A binder at this site has to cover exposed hydrophobic side chains while also accommodating the charged and polar groups among them. The target is an EthD domain-containing protein from Sphingobium, and the sequence used may be one domain of it. Its helices and strand present phenylalanine, isoleucine and methionine close to glutamine, glutamate, arginine and lysine. The binder is a nanobody (VHH) of 115 residues.

Target sequence: MFKLLVSMRRKPGMSLDEFIRYYEEKHAPLARRILPPIGVYRRNYIRADDPLLASVGDGRASAASVDFDVITEAVYPTRAHAEAGIQAFFDADIMQVIRADEDEFVEAGSVKMYVVEVHQSAIP

Starting nanobody: QLQLVESGGGLVQAGGSMRLSCAASRNIINFFGGWHRQAPGKQRELVAKIGDVVANYADSVKGRFTISRDNTKNTVYLQMNSLKVEDTAVYYCAAFEVQNRRMYWGQGTQVTVSS

The predicted pose of the binder on its target:
């Protein structure tokens, strides 16, 4: 298994609910249609205002502010499959389509990709 | 602030071979490498690309061209064999910064294949 993370911040002036709606209804289906097959494709939206975390510790966690509104997971069978997915962006047509759609809901320059090393505890 | 400089282009007879080099101004370990080309009056097209593990080629060059990289020298190579007149183009080195999804380009080197 090979996992990529992609972080994004929403466009200035957009609410989190509007951001989620666009990503789920427009951007995610588009990505599924034009990019090489992605195995697990999961969007994790950050609820910075959730009361559960509003008073964690001395309150600094929410004010230290997450630099993104979503962490997207893209999981592939192998590193080679993930590289093929990344290499699709060498296609100018694919890059143009993806970037044009991101301009509708993502803050310019905020998209970051990460390779992660996954460690998991056994489930009791 | 990545600079890419191509070298190795020139004139070659059809059926011949040529190796292009692309020197990067700094470490490119976190980059994917690539070569594009643009013939007169045509759109720039992908020729070959290479990540850490996987190389891919345009159908028109499969079996004739080989992309490789040497990260200790910050260099990407394109070995071109069995050259055809149709391979005549300006060849551009490309580097794709994976984390920021940013493409960098060299200035290009002319390859001319004569019959």
């Amino acid at each position: 298994m090979f996992k990529l993370l992609v972080s994004m911040r929403r466009k200035p002036g957009m609410s989190l609910d509007e951001f989620i709606r666009y990503y789920e209804e427009k951007h995610a289906p588009l990505a599924r249609r034009i990019l090489p097959p992605i195995g697990v494709y999961r969007r994790n939206y950050i609820r910075a205002d959730d009361p559960l975390l509003a008073s964690v510790g001395d309150g600094r966690a929410s004010a230290a502010s997450v630099d993104f509104d979503v962490i997207t997971e893209a999981v592939y069978p192998t590193r080679a499959h993930a590289e093929a997915g990344i290499q699709a962006f060498f296609d100018a047509d694919i890059m143009q389509v993806i970037r044009a759609d991101e301009d509708e809901f993502v803050e310019a320059g905020s998209v970051k990709m990460y390779v992660v090393e996954v460690h998991q505890s056994a489930i009791p | 602030q990545l600079q890419l400089v191509e070298s190795g282009g020139g004139l070659v007879q059809a059926g011949g071979s040529m190796r292009l080099s692309c020197a990067a101004s700094r470490n490119i370990i976190n980059f994917f490498g690539g070569w594009h080309r643009q013939a007169p009056g045509k759109q720039r097209e992908l020729v070959a690309k290479i990540g850490d593990v996987v190389a891919n080629y345009a159908d028109s060059v499969k079996g004739r061209f080989t992309i490789s990289r040497d990260n200790t020298k910050n260099t990407v190579y394109l070995q071109m064999n069995s050259l055809k007149v149709e391979d005549t183009a300006v060849y551009y080195c490309a580097a794709f910064e994976v984390q920021n999804r940013r493409m960098y380009w060299g200035q290009g080197t002319q390859v001319t294949v004569s019959s």

All structures and binding effects described here are computed predictions, and none is measured. Numbering is sequential along each chain and follows no antibody scheme.

In the starting design, binder F32 in CDR1 and F96 and M103 in CDR3 gather around target F90. CDR2 lies along target R79, A80, E83 and Q87, while the tip of CDR3 reaches target R99, E102 and V111 to M113. At each step a script edits the current lead, meaning the highest-ranked nanobody so far.

## Step 1: G34S

Binder G34, in CDR1, only grazes target F90. With serine here the design ranks lower, and the starting design remains the current lead. S34 does rest against target F90, and binder Q99 gains contact with target K112. Added contact is evidently not enough, perhaps because a side chain at 34 crowds the space around the target's ring.

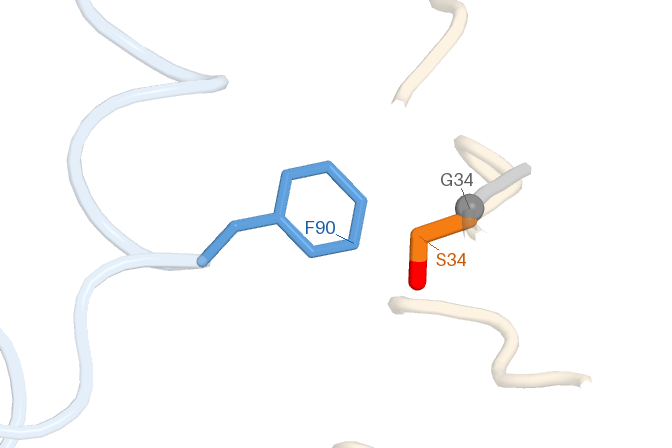
G34S beside target F90, with the old side chain in gray, the new one in orange and target residues in blue. Here and below, any dashes link polar atoms that lie close in one sampled model; the discussion ignores those that don't recur across predictions.

## Step 2: D52R/V54D

In CDR2, D52 forms a salt bridge with target R79, V54 lies against target A80, and both make backbone hydrogen bonds to target E83. The pair of edits is predicted to be severely damaging and is dropped. No reliable bound arrangement emerges, so there are no new contacts to read. Repulsion is plausible, with arginine near target R79 and aspartate near target E83, but the effects cannot be separated.

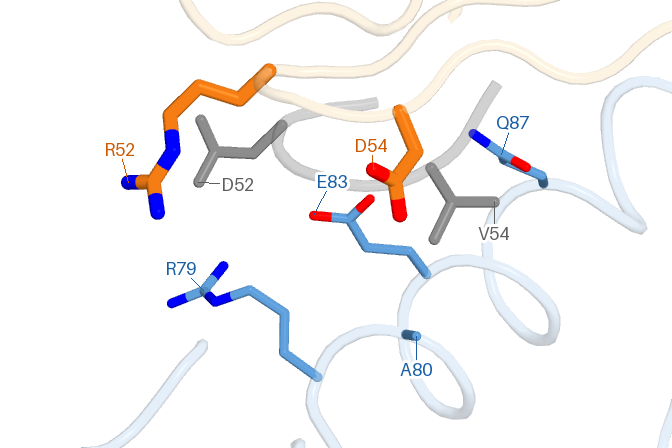
D52R/V54D with target R79, A80, E83 and Q87.

## Step 3: G51Y/D52R

The salt-bridging D52 again becomes arginine, this time with an edit at G51, which lightly brushes target E83 and Q87. This variant ranks far lower than the current lead, and its placement on the target is uncertain. The charge reversal shared with step 2 is a reasonable suspect, although a tyrosine may also be too large to replace this glycine.

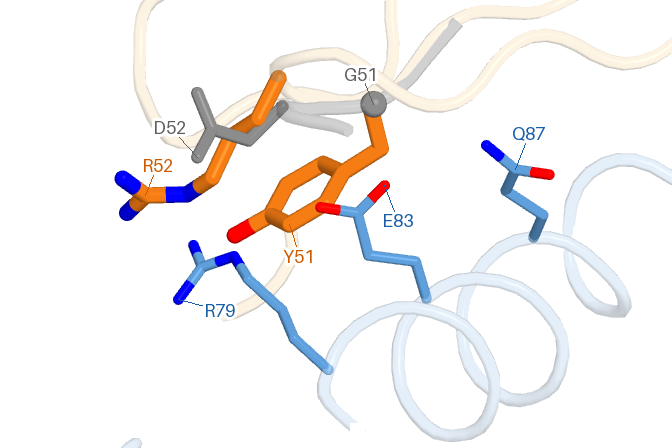
G51Y/D52R laid onto the earlier design's pose, with target R79, E83 and Q87.

## Step 4: K49Y

Binder K49, in CDR2, lies against target Q87 and F90 and hydrogen bonds to the backbone of Q87. Tyrosine is expected to enhance affinity, and K49Y joins the current lead. Y49 touches the same two residues without that hydrogen bond, and binder N56 also loses its bond to target Q87. An aromatic ring probably suits the edge of target F90 better than lysine, whose charge is costly to shield from water.

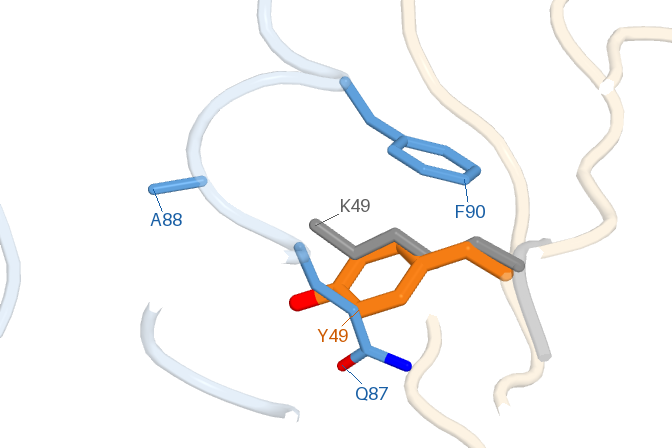
K49Y with target Q87, A88 and F90.

## Step 5: G33F/V53E

G33 in CDR1 has no stable contact with the target. V53 in CDR2 touches target R79 and A80 and makes a backbone hydrogen bond to target E83. Together the edits give a better predicted binder, and both are carried forward.

F33 only skims target F90, while E53 keeps the R79 contact and the backbone bond without forming a salt bridge. Elsewhere, binder framework residue H36 now meets target F90, and binder Y49 touches target E83 and bonds to its backbone. The benefit may come from a resettling of the interface, but neither edit can be credited alone.

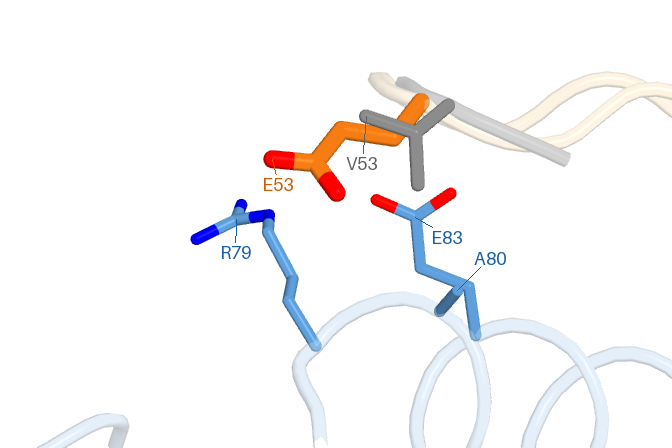
V53E with target R79, A80 and E83.

## Step 6: Q99G

Binder Q99, in CDR3, pairs with the target strand through a hydrogen bond between its backbone and that of M113. Glycine is predicted to be tolerated, ranking about level, so the current lead keeps Q99. The bond survives, which likely explains why the side chain can be removed at little cost.

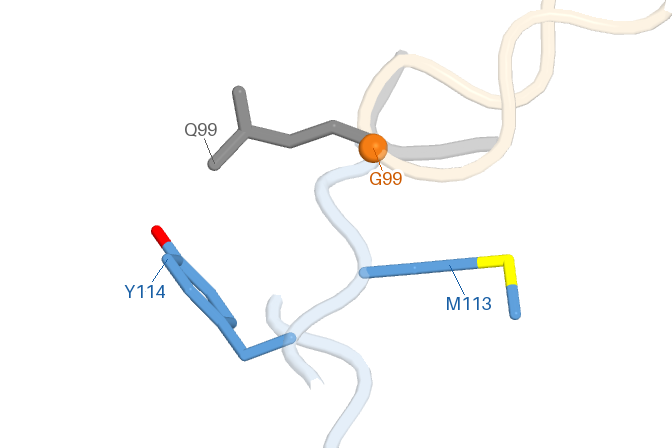
Q99G with target M113 and Y114.

## Step 7: F32L/A94M

F32 spans target E83, I86 and F90, while A94, at the base of CDR3, touches target F90. By the score, the variant is inferior and is set aside. L32 reaches only target I86. M94 still meets target F90, but binder H36 no longer does. Leucine may cover too little of the helix, or methionine may crowd its neighbors, and a new salt bridge from binder E53 to target R79 does not make up the difference.

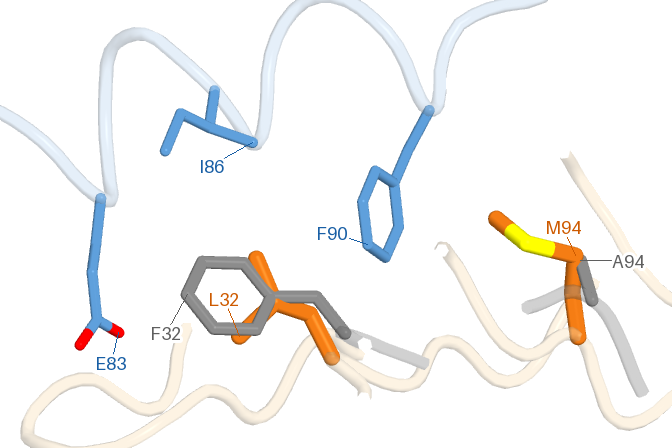
F32L/A94M with target E83, I86 and F90.

## Step 8: Y49E

In the current lead, Y49 rests against target E83, Q87 and F90 and bonds to the E83 backbone. Glutamate is expected to reduce affinity sharply. Of those contacts, E49 retains only the one with Q87. The likely cost is twofold: aromatic cover for target F90 disappears, and a negative charge arrives near target E83.

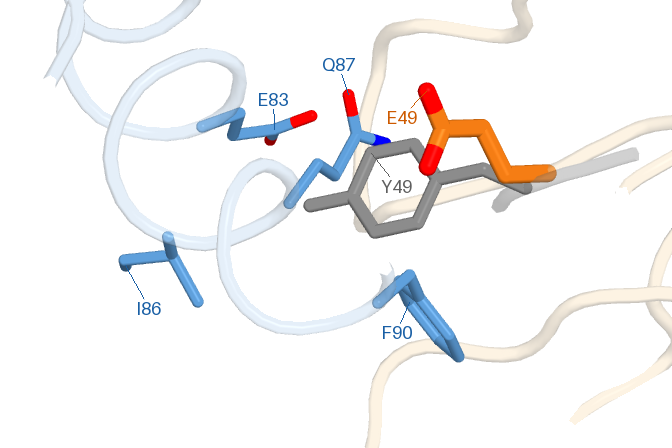
Y49E with target E83, I86, Q87 and F90.

## Step 9: E53K

This edit reverses the charge of E53, which lies along target R79 and makes a backbone bond to target E83. The result is a poorer predicted binder. K53 holds no persistent contact with the target, suggesting that repulsion from R79 pushes this part of CDR2 away.

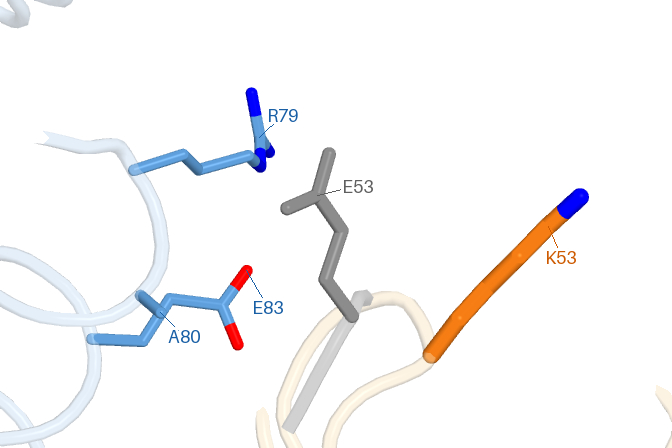
E53K with target R79, A80 and E83.

## Step 10: E53W/R101I

E53, next to target R79, changes together with R101 in CDR3, which touches target F89, V111 and M113 and forms a salt bridge with target E102. The combination ranks lower and is not kept. W53 preserves the old contacts and also leans on target E83. I101 keeps a backbone bond to target R99 but loses F89 and the salt bridge. Those losses point toward position 101, though a penalty from the bulky tryptophan cannot be excluded.

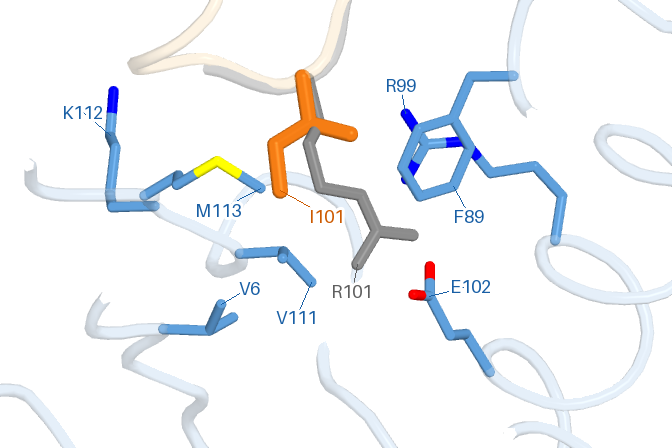
R101I with target F89, R99, E102, V111 and M113 among the residues drawn.

## Step 11: Y49K/Q99S

Y49, which covers target E83, Q87 and F90, returns to lysine, while Q99, paired with target M113, becomes serine. The prediction is that this is highly damaging. S99 maintains the backbone pairing. K49 gives up target E83, binder H36 leaves target F90, and binder N100 loses its hydrogen bond to target K112. Given steps 4 and 6, the missing tyrosine is the likelier main cause.

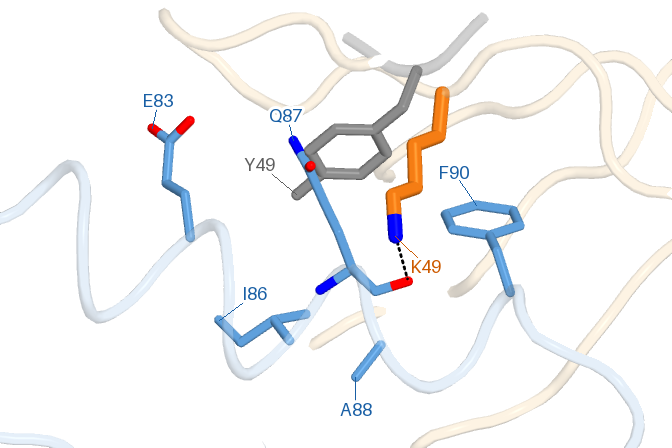
Y49K with target E83, I86, Q87, A88 and F90.

## Step 12: Y49K/E53V

Both Y49, on target E83, Q87 and F90, and E53, on target R79, revert to their starting residues, leaving only G33F. This design is far inferior to the current lead by the score. K49 no longer reaches target E83, and V53 retains just its backbone bond. In CDR3, Q99 and N100 lose their bonds to the target strand. F33 thus seems unable to sustain the earlier gains without the CDR2 edits.

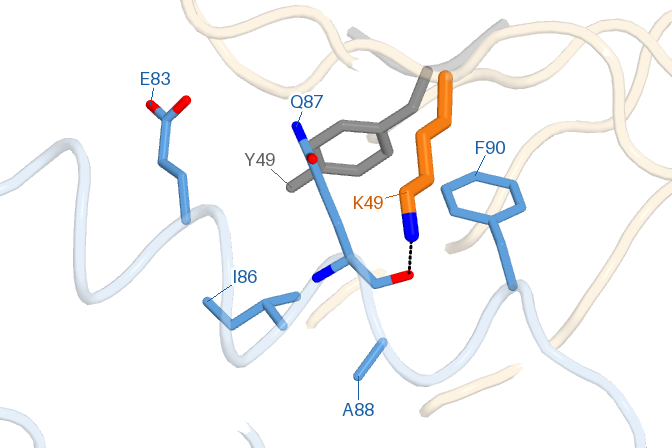
Y49K beside target E83, I86, Q87, A88 and F90.

## Step 13: E53L

Leucine removes the charge of E53 where it lies against target R79. The two designs rank about the same, and E53 stays. L53 keeps that contact and the backbone bond to target E83, and also rests against E83. A negative charge therefore appears optional here. Taken with E53K, this suggests that the position needs a side chain able to sit beside arginine without repelling it.

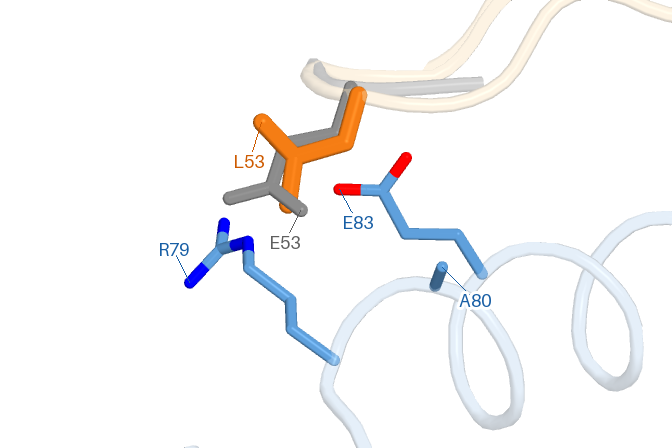
E53L with target R79, A80 and E83.

## Step 14: F33I/N100Q

F33 has only glancing contact with target F90, and N100 hydrogen bonds to target K112. Editing both yields a much poorer predicted binder. I33 has no lasting target contact, and Q100 loses the bond, merely brushing target R99 and V111. Binder H36 also loses its contact with target F90 and its bond to that residue's backbone. F33 may support the surface around F90 indirectly, and glutamine may be too long for the K112 bond, but their shares are unknown.

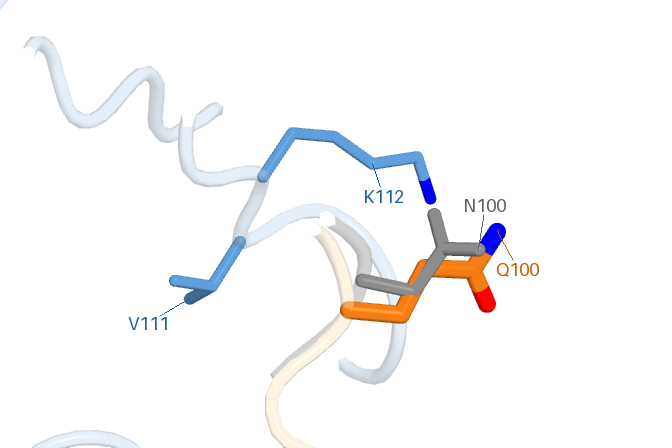
N100Q with target V111 and K112.

## Step 15: G34V

G34, still just within reach of target F90, receives a branched side chain. A large reduction in affinity is expected. V34 presses on F90, while binder H36 loses its hold on that residue and binder Y49 loses its bond to the target E83 backbone. Since serine ranks lower and the bulkier valine far lower, glycine probably serves by leaving room for the target's ring.

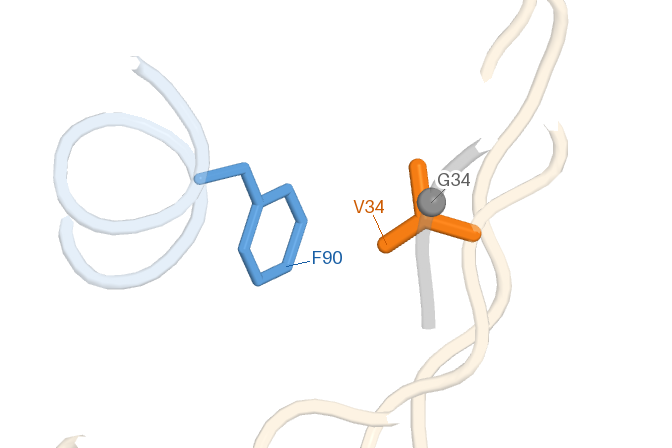
G34V with target F90.

## Step 16: R101Y

R101 contacts target F89, V111 and M113, with a backbone bond to target R99 and a salt bridge to target E102. Tyrosine is predicted to be advantageous, and this variant becomes the current lead.

Y101 lies against target F89, R99, E102 and V111, keeps the backbone bond and replaces the salt bridge with a hydrogen bond. Binder F96 shifts from target M95 to M113. Tyrosine plausibly fits this mixed patch by offering a ring to the hydrophobic residues and a hydroxyl to E102, with no positive charge near target R99. The isoleucine of step 10 also removes the charge, but engages neither F89 nor E102.

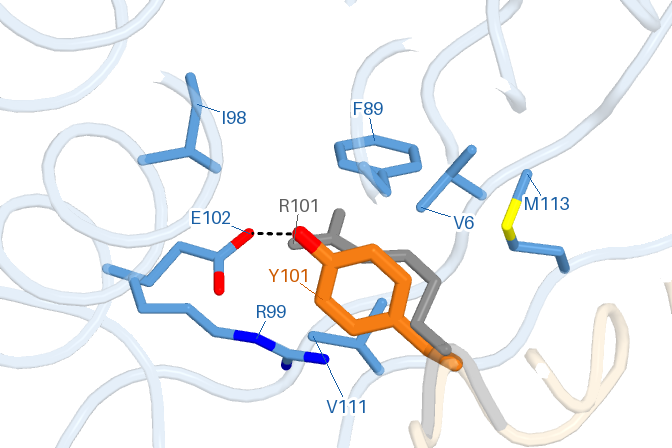
R101Y with nearby target residues including F89, R99, E102, V111 and M113.

## Step 17: N56Y

In the current lead, N56 of CDR2 touches target Q87 and once more hydrogen bonds to it. The tyrosine variant ranks lower, so N56 is retained. Y56 still touches Q87 but makes no bond, and binder Y49 no longer rests against target E83. A small amide seems the better partner for this glutamine.

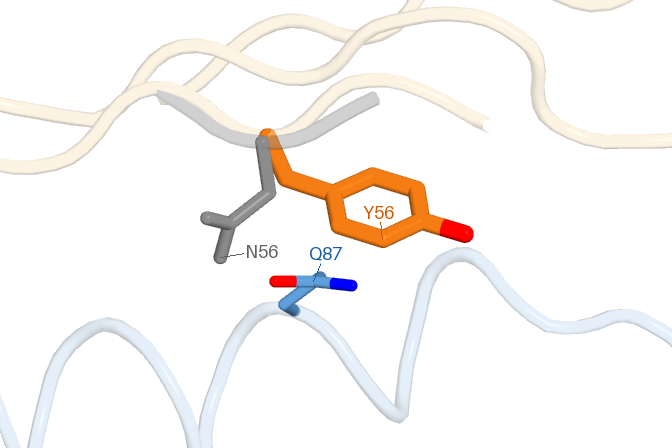
N56Y with target Q87.

## Step 18: Y49K

Lysine now returns on its own, replacing a tyrosine that touches target E83, Q87 and F90 and bonds to the backbones of E83 and Q87. The edit is expected to reduce affinity and is discarded. K49 still meets Q87 and F90 but loses E83 and the hydrogen bonds. This agrees with step 4 and suggests that both the ring and the hydroxyl are useful in the current lead.

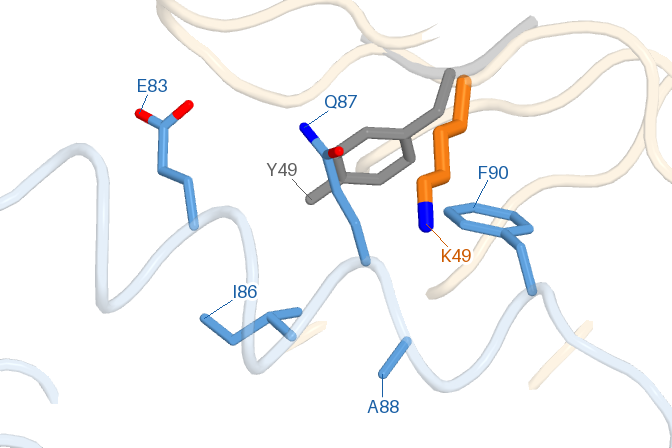
Y49K among target E83, I86, Q87, A88 and F90.

## The resulting design

The best design overall comes from step 16. It carries G33F/K49Y/V53E/R101Y and ranks far higher than the start, with a confidently predicted interface.

Final nanobody: QLQLVESGGGLVQAGGSMRLSCAASRNIINFFFGWHRQAPGKQRELVAYIGDEVANYADSVKGRFTISRDNTKNTVYLQMNSLKVEDTAVYYCAAFEVQNYRMYWGQGTQVTVSS

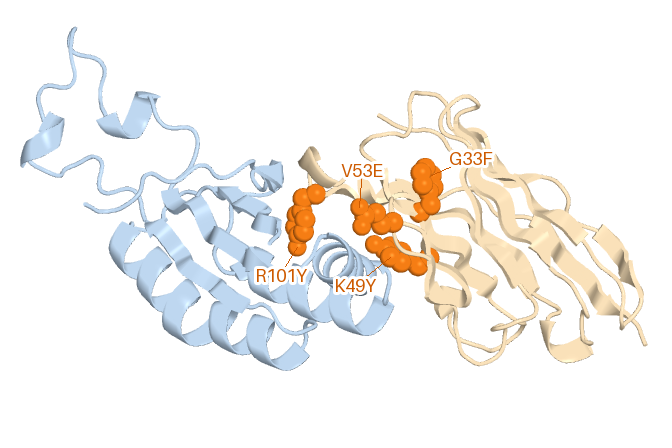
The whole final complex, with the target in pale blue, the binder in pale orange and side chains that differ from the start as orange spheres.

## What this target wants from a binder

The predictions favor a largely aromatic and hydrophobic surround for target F90, built from binder F32, H36, L46, Y49, A94, F96 and M103, with glycine at 34 apparently leaving room. The clearest gains come from tyrosine at binder positions 49 and 101, where a ring can meet a target phenylalanine while a hydroxyl finds a polar partner. Phenylalanine at binder 32 and 33 is also favored, though only on the evidence of paired edits.

Near target R79, the predictions favor keeping binder D52 and placing glutamate or leucine at 53. Asparagine suits binder position 56, opposite target Q87, and probably 100, opposite target K112. Binder position 99 works through its backbone and tolerates glycine.

The modelled results argue against a side chain at binder 34, lysine or glutamate at 49, tyrosine at 56, and positive charge at 53 and probably 52. They favor covering the target's hydrophobic residues without crowding them, while preserving the hydrogen bonds along their borders.